Nanobody variants against an HTH luxR-type domain-containing protein

The target is an HTH luxR-type domain-containing protein from Actinomycetes.

Target sequence: MPAPDGTITPSLSPQEREALLGIARGKTTAETAADMGVSERTVNTHILRIGGKLGTLECAAMVELAYQQHHLDVPDPVDHVVSLPAEQRSILNGLAGGKTIEQIAADEQRPLSDVRRDARRMLRTLGASSAPYAVTRGWQFGLLGPTANPERSRDVAAVAGSA

Starting nanobody, numbered sequentially rather than by an antibody scheme: EVQLLESGGGEVQPGGSLRLSCAASGFTSPPPIMSWYRQAPGKQREWVSVITLEGDTGYAESVKGRFTISRDNAKNTLYLQMSSLRAEDTAVYYCTSSLEGLLLNLGPSRYWGQGTLVTVKP

The predicted pose of the binder on its target:
């Protein structure tokens, strides 16, 4: 959340950026800690500070905001198309926007168990081990970001089968 | 059954202080994450503060330096000490907890209280 009046949203420290990058690439906090040579508690402290700076506790939303606000480099796009059904696309957008699965289910008036199942399927479709990594995959597939096209995800399976 | 019961809301003058409490019950072990959210009239619910089991804390920028989160793990109680209250702090405050740790993945384990109203008089 940039502040155009000269009060800049605090930038991420190098250690905060490194912790968030690990999470954004699908690492656990333990794996991220090991790569950084610090304790898992230290990684958790960095994540809490990032949350304060970005205004969210949801790590998927932290990753989304980090790409949008240029705290992390936008990931390289992938060169193939993935078919993401509308239900899965809605869950991806909700998580990137900072909603929990419970909030998504309530907003869409769907049973929580159905939304959980669709979320797990979404992770498999995107090749993601976690919700924060699904956001990174969404950027790589063009499902999130400035060039995202909501209609493309619904049409992709039908069009891709005709090539 | 997991329950989160907030208390301590009320009316206060600008610049005043309140202390919110949240009694947590029904957990088999203390939750790794407890946090406060708030929702002002006509606004979306927003995160306020978080505390881990180890005592590490995070705050939204709008409340940093004015609010202090704490927890008593023996009593399984979460607190929010609010000071220097402003009109924009008027909201229903919600206690929440999660069993999935900080990443808050796709699991079923986030719980919410019913909320307590804080009104800062204009």
């Amino acid at each position: 959340m940039p502040a155009p009046d000269g009060t800049i949203t605090p930038s991420l420290s190098p250690q905060e950026r490194e912790a968030l990058l690990g999470i954004a690439r699908g690492k656990t906090t333990a794996e991220t800690a090991a790569d950084m040579g610090v304790s898992e508690r230290t990684v958790n402290t960095h994540i809490l500070r990032i949350g304060g700076k970005l205004g969210t506790l949801e790590c998927a939303a932290m990753v989304e905001l980090a790409y949008q606000q240029h705290h992390l480099d936008v990931p390289d796009p992938v060169d193939h198309v993935v078919s993401l059904p509308a239900e899965q696309r809605s869950i991806l957008n909700g998580l990137a926007g900072g909603k929990t699965i419970e909030q998504i289910a309530a907003d869409e008036q769907r049973p929580l168990s159905d939304v959980r199942r669709d979320a797990r399927r979404m992770l498999r479709t995107l090749g993601a081990s976690s919700a924060p990594y699904a956001v990174t995959r969404g950027w790589q597939f063009g499902l999130l970001g400035p060039t995202a096209n909501p209609e493309r995800s619904r049409d992709v399976a039908a069009v891709a089968g005709s090539a | 059954e997991v329950q989160l019961l907030e208390s301590g809301g009320g009316e206060v003058q600008p610049g005043g202080s309140l202390r919110l409490s949240c009694a947590a019950s029904g957990f088999t072990s203390p939750p790794p994450i407890m946090s406060w959210y708030r929702q002002a009239p006509g606004k979306q619910r927003e995160w306020v503060s978080v505390i881990t089991l180890e005592g590490d804390t995070g705050y939204a920028e709008s409340v940093k330096g004015r609010f202090t989160i704490s927890r008593d793990n023996a009593k399984n109680t979460l607190y929010l000490q609010m000071s220097s209250l402003r009109a924009e702090d008027t909201a229903v405050y919600y206690c929440t907890s999660s069993l999935e740790g900080l990443l808050l993945n796709l699991g079923p384990s986030r719980y919410w209280g019913q909320g307590t109203l804080v009104t800062v008089k204009p």

All structures and binding effects here are computed predictions, not experimental measurements.

1. What does Gly58→Ala/Arg110→Gly, in the binder's CDR2 and CDR3, do to the starting baseline? Prediction: The pair is damaging, so the baseline stands. Gly110 gives up arginine's salt bridge to target Glu58 and its contact with target Thr100, while Ala58 rests against target Leu48, which glycine only grazes. Hydrogen bonds from binder Tyr37 to target Glu58 and from the binder's Glu54 backbone to target Arg41 also disappear. These polar losses may explain the result, but neither edit is isolated.

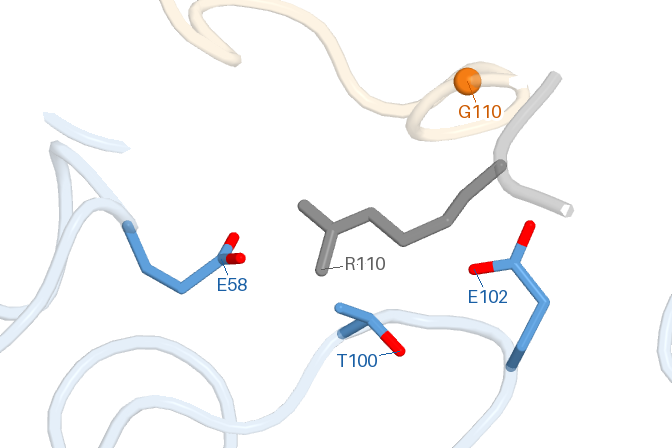
Arg110→Gly, with the old side chain in gray, the new residue in orange, and target Glu58, Thr100 and Glu102 in blue. The close-ups each come from a single predicted structure, whose polar contacts are dashed; some don't hold up in repeat predictions, and the text doesn't count them.

2. How does Thr52→Leu/Asn105→Pro, in CDR2 and CDR3, fare? Prediction: This mutant is advantageous and becomes the baseline. Threonine hardly reaches Leu48 on a target helix, whereas Leu52 packs against it, a suitable hydrophobic pairing. Asn105 has no stable partner, but Pro105 makes a backbone-to-backbone hydrogen bond with target Ala131, perhaps because its ring steadies the loop. Binder Leu106 loses contact with target Leu95. Either edit, or both, could supply the gain.

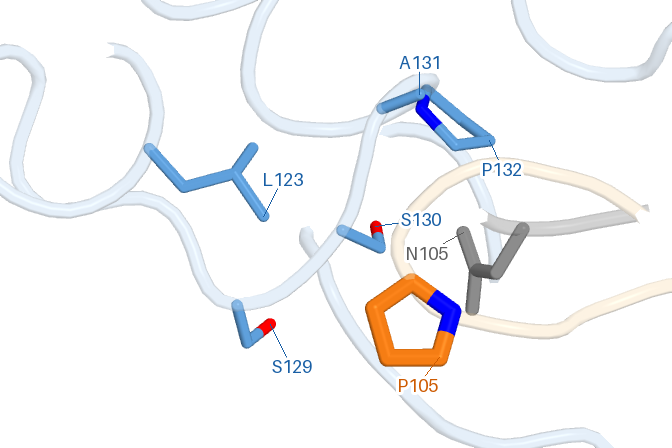
Asn105→Pro beside target Leu123, Ser129, Ser130, Ala131 and Pro132.

3. What follows from Glu54→Trp in CDR2? Prediction: The edit is damaging and is not kept. Tryptophan lies against target Arg41, as glutamate does, but the hydrogen bond from the binder backbone to that arginine is lost. The bulky ring may shift the loop, and it also removes a negative charge beside a positive side chain.

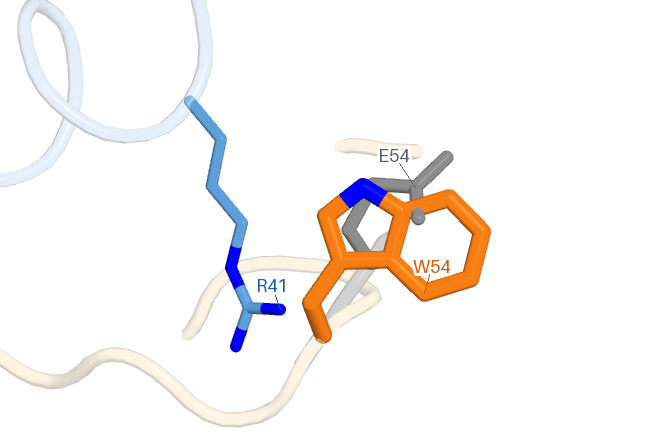
Glu54→Trp next to target Arg41.

4. How does Leu52→Val/Leu106→Thr, in CDR2 and CDR3, compare with the baseline? Prediction: It is strongly damaging, and both leucines stay. Val52 still meets target Leu48, although binder Leu102 no longer does. Leu106 spans Ala119 and Leu123 on a target helix, while the shorter, more polar threonine reaches only Ala119. Poorer coverage of this hydrophobic patch is a plausible cause, though the valine may contribute.

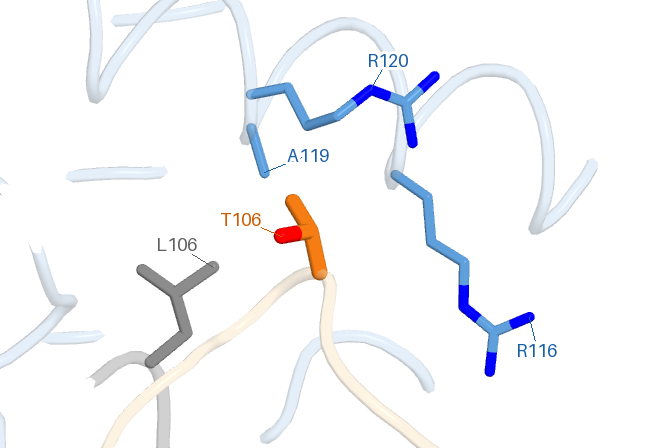
Leu106→Thr, with the old binder laid onto the new pose, near target Arg116, Ala119 and Arg120.

5. What happens with Val50→Phe/Leu106→Glu, again in CDR2 and CDR3? Prediction: The combination is severely damaging and is set aside. In the baseline, Val50 sits against target Leu48 and Leu57, and Leu106 against target Ala119 and Leu123. The mutant cannot be placed reliably on the target, so its contacts are unknown. Crowding by phenylalanine and a charge on a hydrophobic patch are both possible explanations.

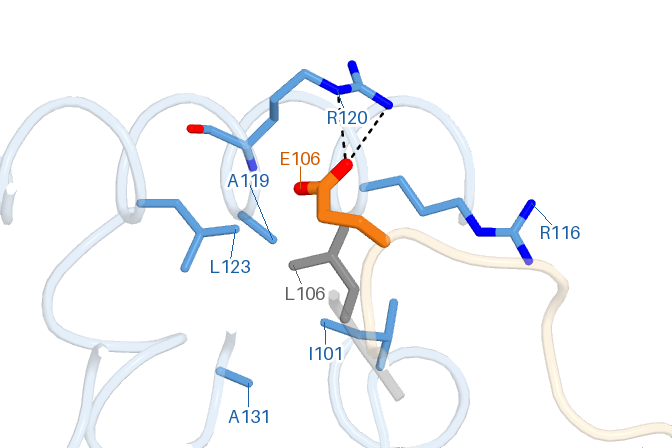
Leu106→Glu with target residues including Ile101, Ala119, Leu123 and Ala131.

6. What is the effect of Arg110→Tyr in CDR3? Prediction: The edit is advantageous, and Tyr110 joins the baseline. A hydrogen bond to target Glu58 replaces the salt bridge, and tyrosine adds packing against target Thr100, which arginine lacks in the preceding baseline. Binder Tyr37 loses its own hydrogen bond to target Glu58. In this setting, a ring tipped with a hydroxyl appears to serve both target loop residues well.

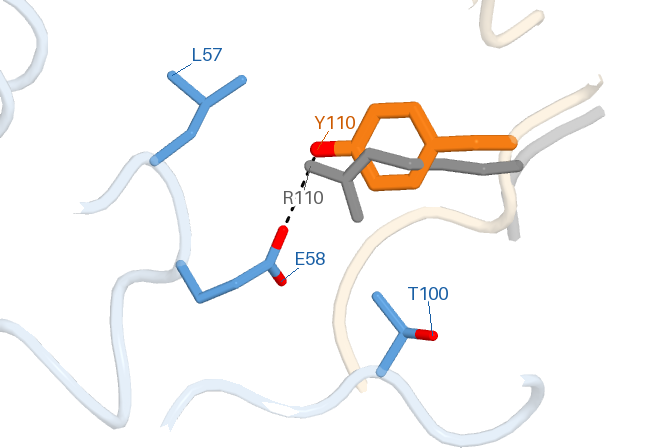
Arg110→Tyr beside target Leu57, Glu58 and Thr100.

7. How does the binder respond to Val50→Tyr in CDR2? Prediction: This single edit is strongly damaging, so valine remains. Valine touches target Leu48 and Leu57, but tyrosine keeps only Leu48. Binder Asp56 loses its packing and salt bridge with target Arg41, and binder Glu54 trades its backbone hydrogen bond to that arginine for a salt bridge. Although binder Leu102 gains target Ile47, the large ring seems to disturb the fit of CDR2.

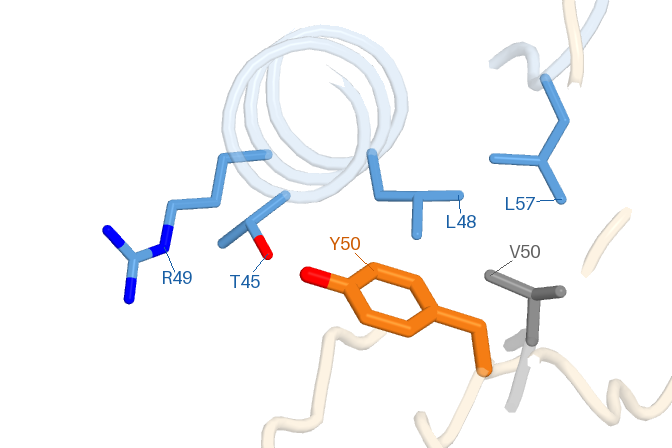
Val50→Tyr among target Thr45, Leu48, Arg49 and Leu57.

8. What comes of Asp56→Asn/Tyr110→Leu, in CDR2 and CDR3? Prediction: Together they are damaging, leaving the baseline unchanged. Neutral Asn56 keeps the hydrogen bond to target Thr45 and adds one to the backbone of target Arg41, but loses aspartate's salt bridge and packing there. Leu110 holds neither of tyrosine's target partners, Glu58 and Thr100. Binder Leu52 picks up target Asn44, apparently too little to compensate. The cost cannot be divided between the edits.

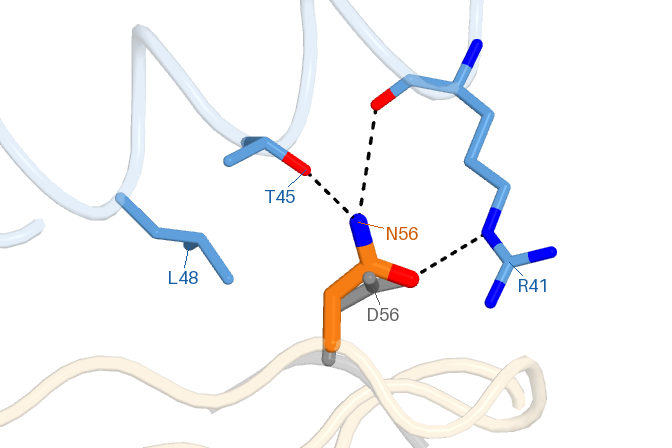
Asp56→Asn with target Arg41, Thr45 and Leu48.

9. Where does Leu102→Phe in CDR3 leave the design? Prediction: Phenylalanine is damaging and is not adopted. It retains leucine's contacts with target Leu48 and Leu57 and adds target Asn44 and Ile47, while binder Ser109 loses its hydrogen bond to target Arg116. The local contacts do not explain the decline, although accommodating the ring may displace another part of CDR3.

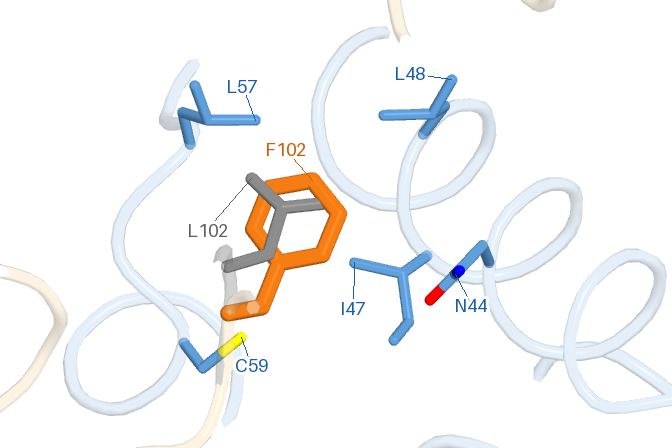
Leu102→Phe amid target Asn44, Ile47, Leu48, Leu57 and Cys59.

10. How does Tyr59→Asn/Leu102→Arg, in CDR2 and CDR3, perform? Prediction: The mutant is damaging, and the baseline holds. Binder residue 59 only brushes target Gly52 in either form. Arg102 lies against target Ile47 and Cys59 instead of Leu48 and Leu57. Binder Val50 also loses target Leu48, and binder Leu103 loses target Thr28. A charge in these largely nonpolar surroundings is the likelier cause, but this pair cannot establish that.

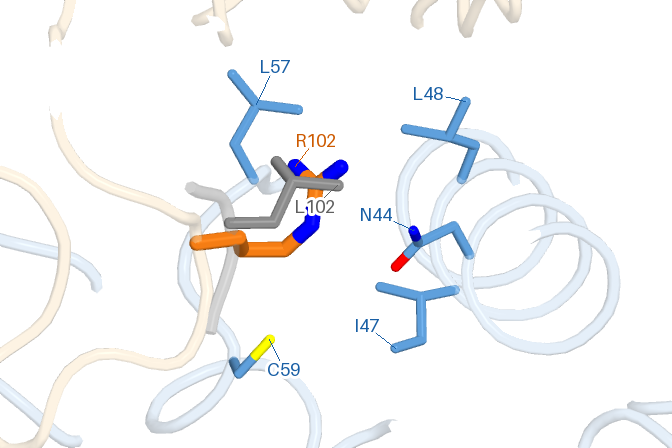
Leu102→Arg with target Asn44, Ile47, Leu48, Leu57 and Cys59.

11. What does Gly58→Val in CDR2 do on its own? Prediction: It is severely damaging, so glycine is retained. Valine makes fuller contact with target Leu48, and binder Glu54 gains packing against target Arg41. However, binder Asp56 stops packing against that arginine. In the binder framework, Trp47 loses target Thr56, and Glu61 loses its backbone hydrogen bond with target Gly52. A side chain here may wedge the surfaces apart, which also fits the alanine in mutant 1.

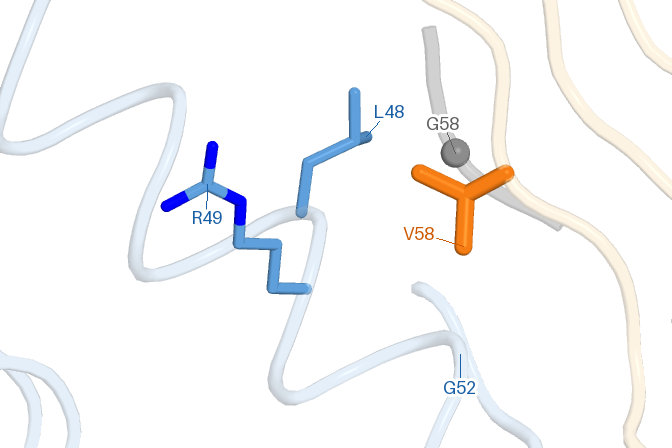
Gly58→Val near target Leu48, Arg49 and Gly52.

12. What results from Leu104→Ala/Ser109→Tyr, both in CDR3? Prediction: The pair is advantageous and is carried into the baseline. Binder residue 104 has no lasting target contact before or after. Tyr109 exchanges serine's hydrogen bond to target Arg116 for packing against Glu102 on a target helix. Binder Leu52 gains target Asn44, binder Leu103 gains target Ile47 but loses Thr28, and binder Leu102 loses target Leu48. The loop may settle into a better overall fit, with either edit contributing.

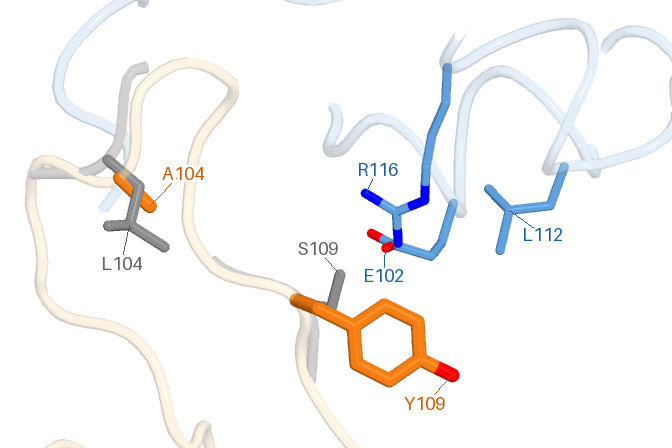
Leu104→Ala/Ser109→Tyr with target Glu102, Leu112 and Arg116.

13. How does Leu102→Ser/Leu103→Thr in CDR3 compare? Prediction: These edits are strongly damaging, and neither is kept. In the baseline, Leu102 meets target Leu57, and Leu103 nestles among target Ile23, Thr29, Ile47 and Cys59. Ser102 merely skims target Asn44 and Cys59, and Thr103 scarcely reaches target Thr29. Binder Leu52 also loses target Asn44. Small polar side chains probably leave this mostly hydrophobic surface poorly covered.

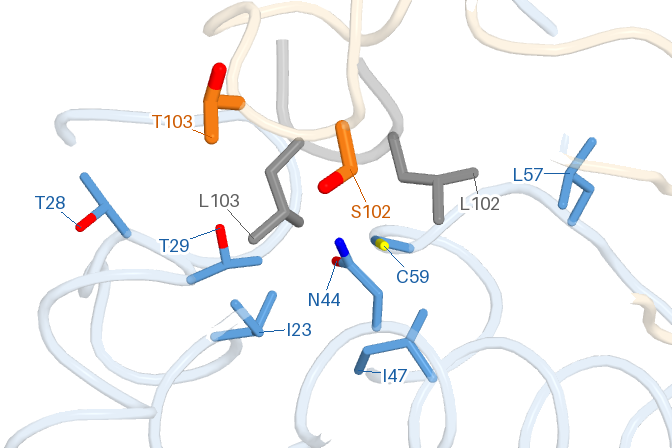
Leu102→Ser/Leu103→Thr with target residues including Ile23, Thr29, Asn44, Ile47, Leu57 and Cys59.

14. What does Tyr110→Arg, restoring the starting CDR3 residue, do now? Prediction: The edit is tolerated, with essentially no change, and the baseline keeps tyrosine. Arginine gives up target Thr100 but forms a salt bridge with target Glu58 and, through its backbone, a hydrogen bond to target Glu102. Binder Tyr37 regains its bond to target Glu58, and binder Leu102 meets target Asn44. The contrast with mutant 6 suggests that the preference here depends on the rest of CDR3.

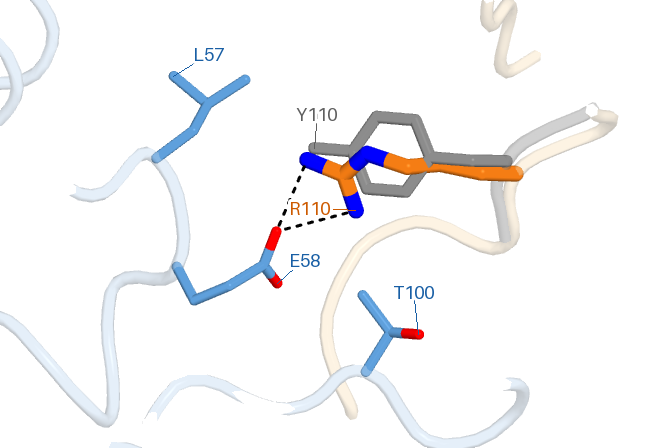
Tyr110→Arg beside target Leu57, Glu58 and Thr100.

15. What is the effect of Leu102→Arg alone in CDR3? Prediction: Arginine is damaging, so leucine stays. Packing against target Leu57 gives way to a hydrogen bond with its backbone and contact with target Ile47. Binder Leu103 loses that isoleucine, and binder Asp56 no longer packs against target Arg41. As mutant 10 also suggests, a long, charged side chain seems to disrupt the packing around it.

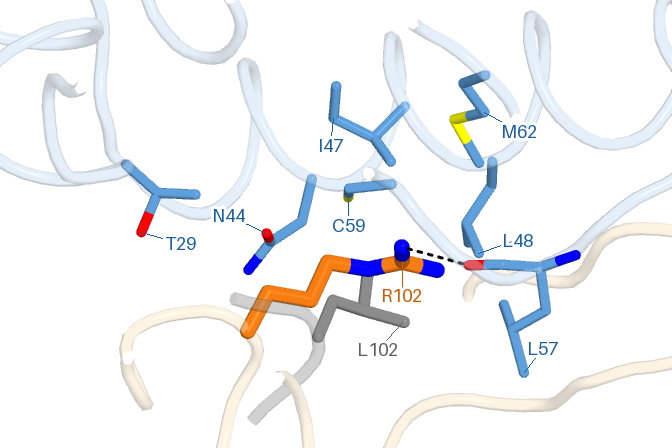
Leu102→Arg with target residues including Ile47, Leu48, Leu57 and Cys59.

The best design overall is mutant 12, which carries Thr52→Leu/Leu104→Ala/Asn105→Pro/Ser109→Tyr/Arg110→Tyr. Together these edits are predicted to be strongly advantageous over the start, and the interface is modelled with confidence.

Final sequence: EVQLLESGGGEVQPGGSLRLSCAASGFTSPPPIMSWYRQAPGKQREWVSVILLEGDTGYAESVKGRFTISRDNAKNTLYLQMSSLRAEDTAVYYCTSSLEGLLAPLGPYYYWGQGTLVTVKP

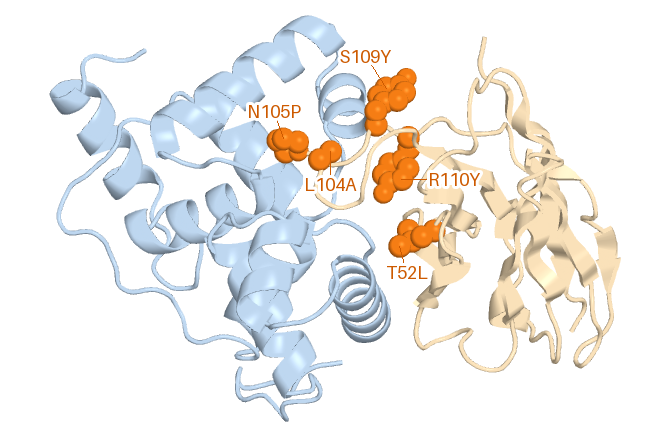
The whole final complex, with the target pale blue, the binder pale orange and side chains that differ from the start as orange spheres.

Against this target, the predictions favor hydrophobic side chains of well-matched size. Binder Trp47, Val50, Leu52 and Leu102 cover the region around target Leu48 and Leu57. Binder Leu103 fills the site by target Ile23 and Ile47, and binder Leu106 covers target Ala119 and Leu123.

Around this core, the predictions favor acidic binder Glu54 and Asp56 facing target Arg41, and tyrosine or, in the final setting, arginine at binder position 110 facing target Glu58. Binder Glu61 and Pro105 supply backbone hydrogen bonds, and Tyr109 lies against target Glu102. The support for binder Leu52, Ala104, Pro105 and Tyr109 comes only from paired edits.

On the binder, the predictions argue against aromatic rings at positions 50, 54 and 102, arginine at 102, and added bulk at Gly58. Paired edits also caution against small polar replacements for Leu102, Leu103 or Leu106, a charge at 106, and removing the charge at 56 or the polar group at 110. An added contact appears to help only when the rest of the interface still fits.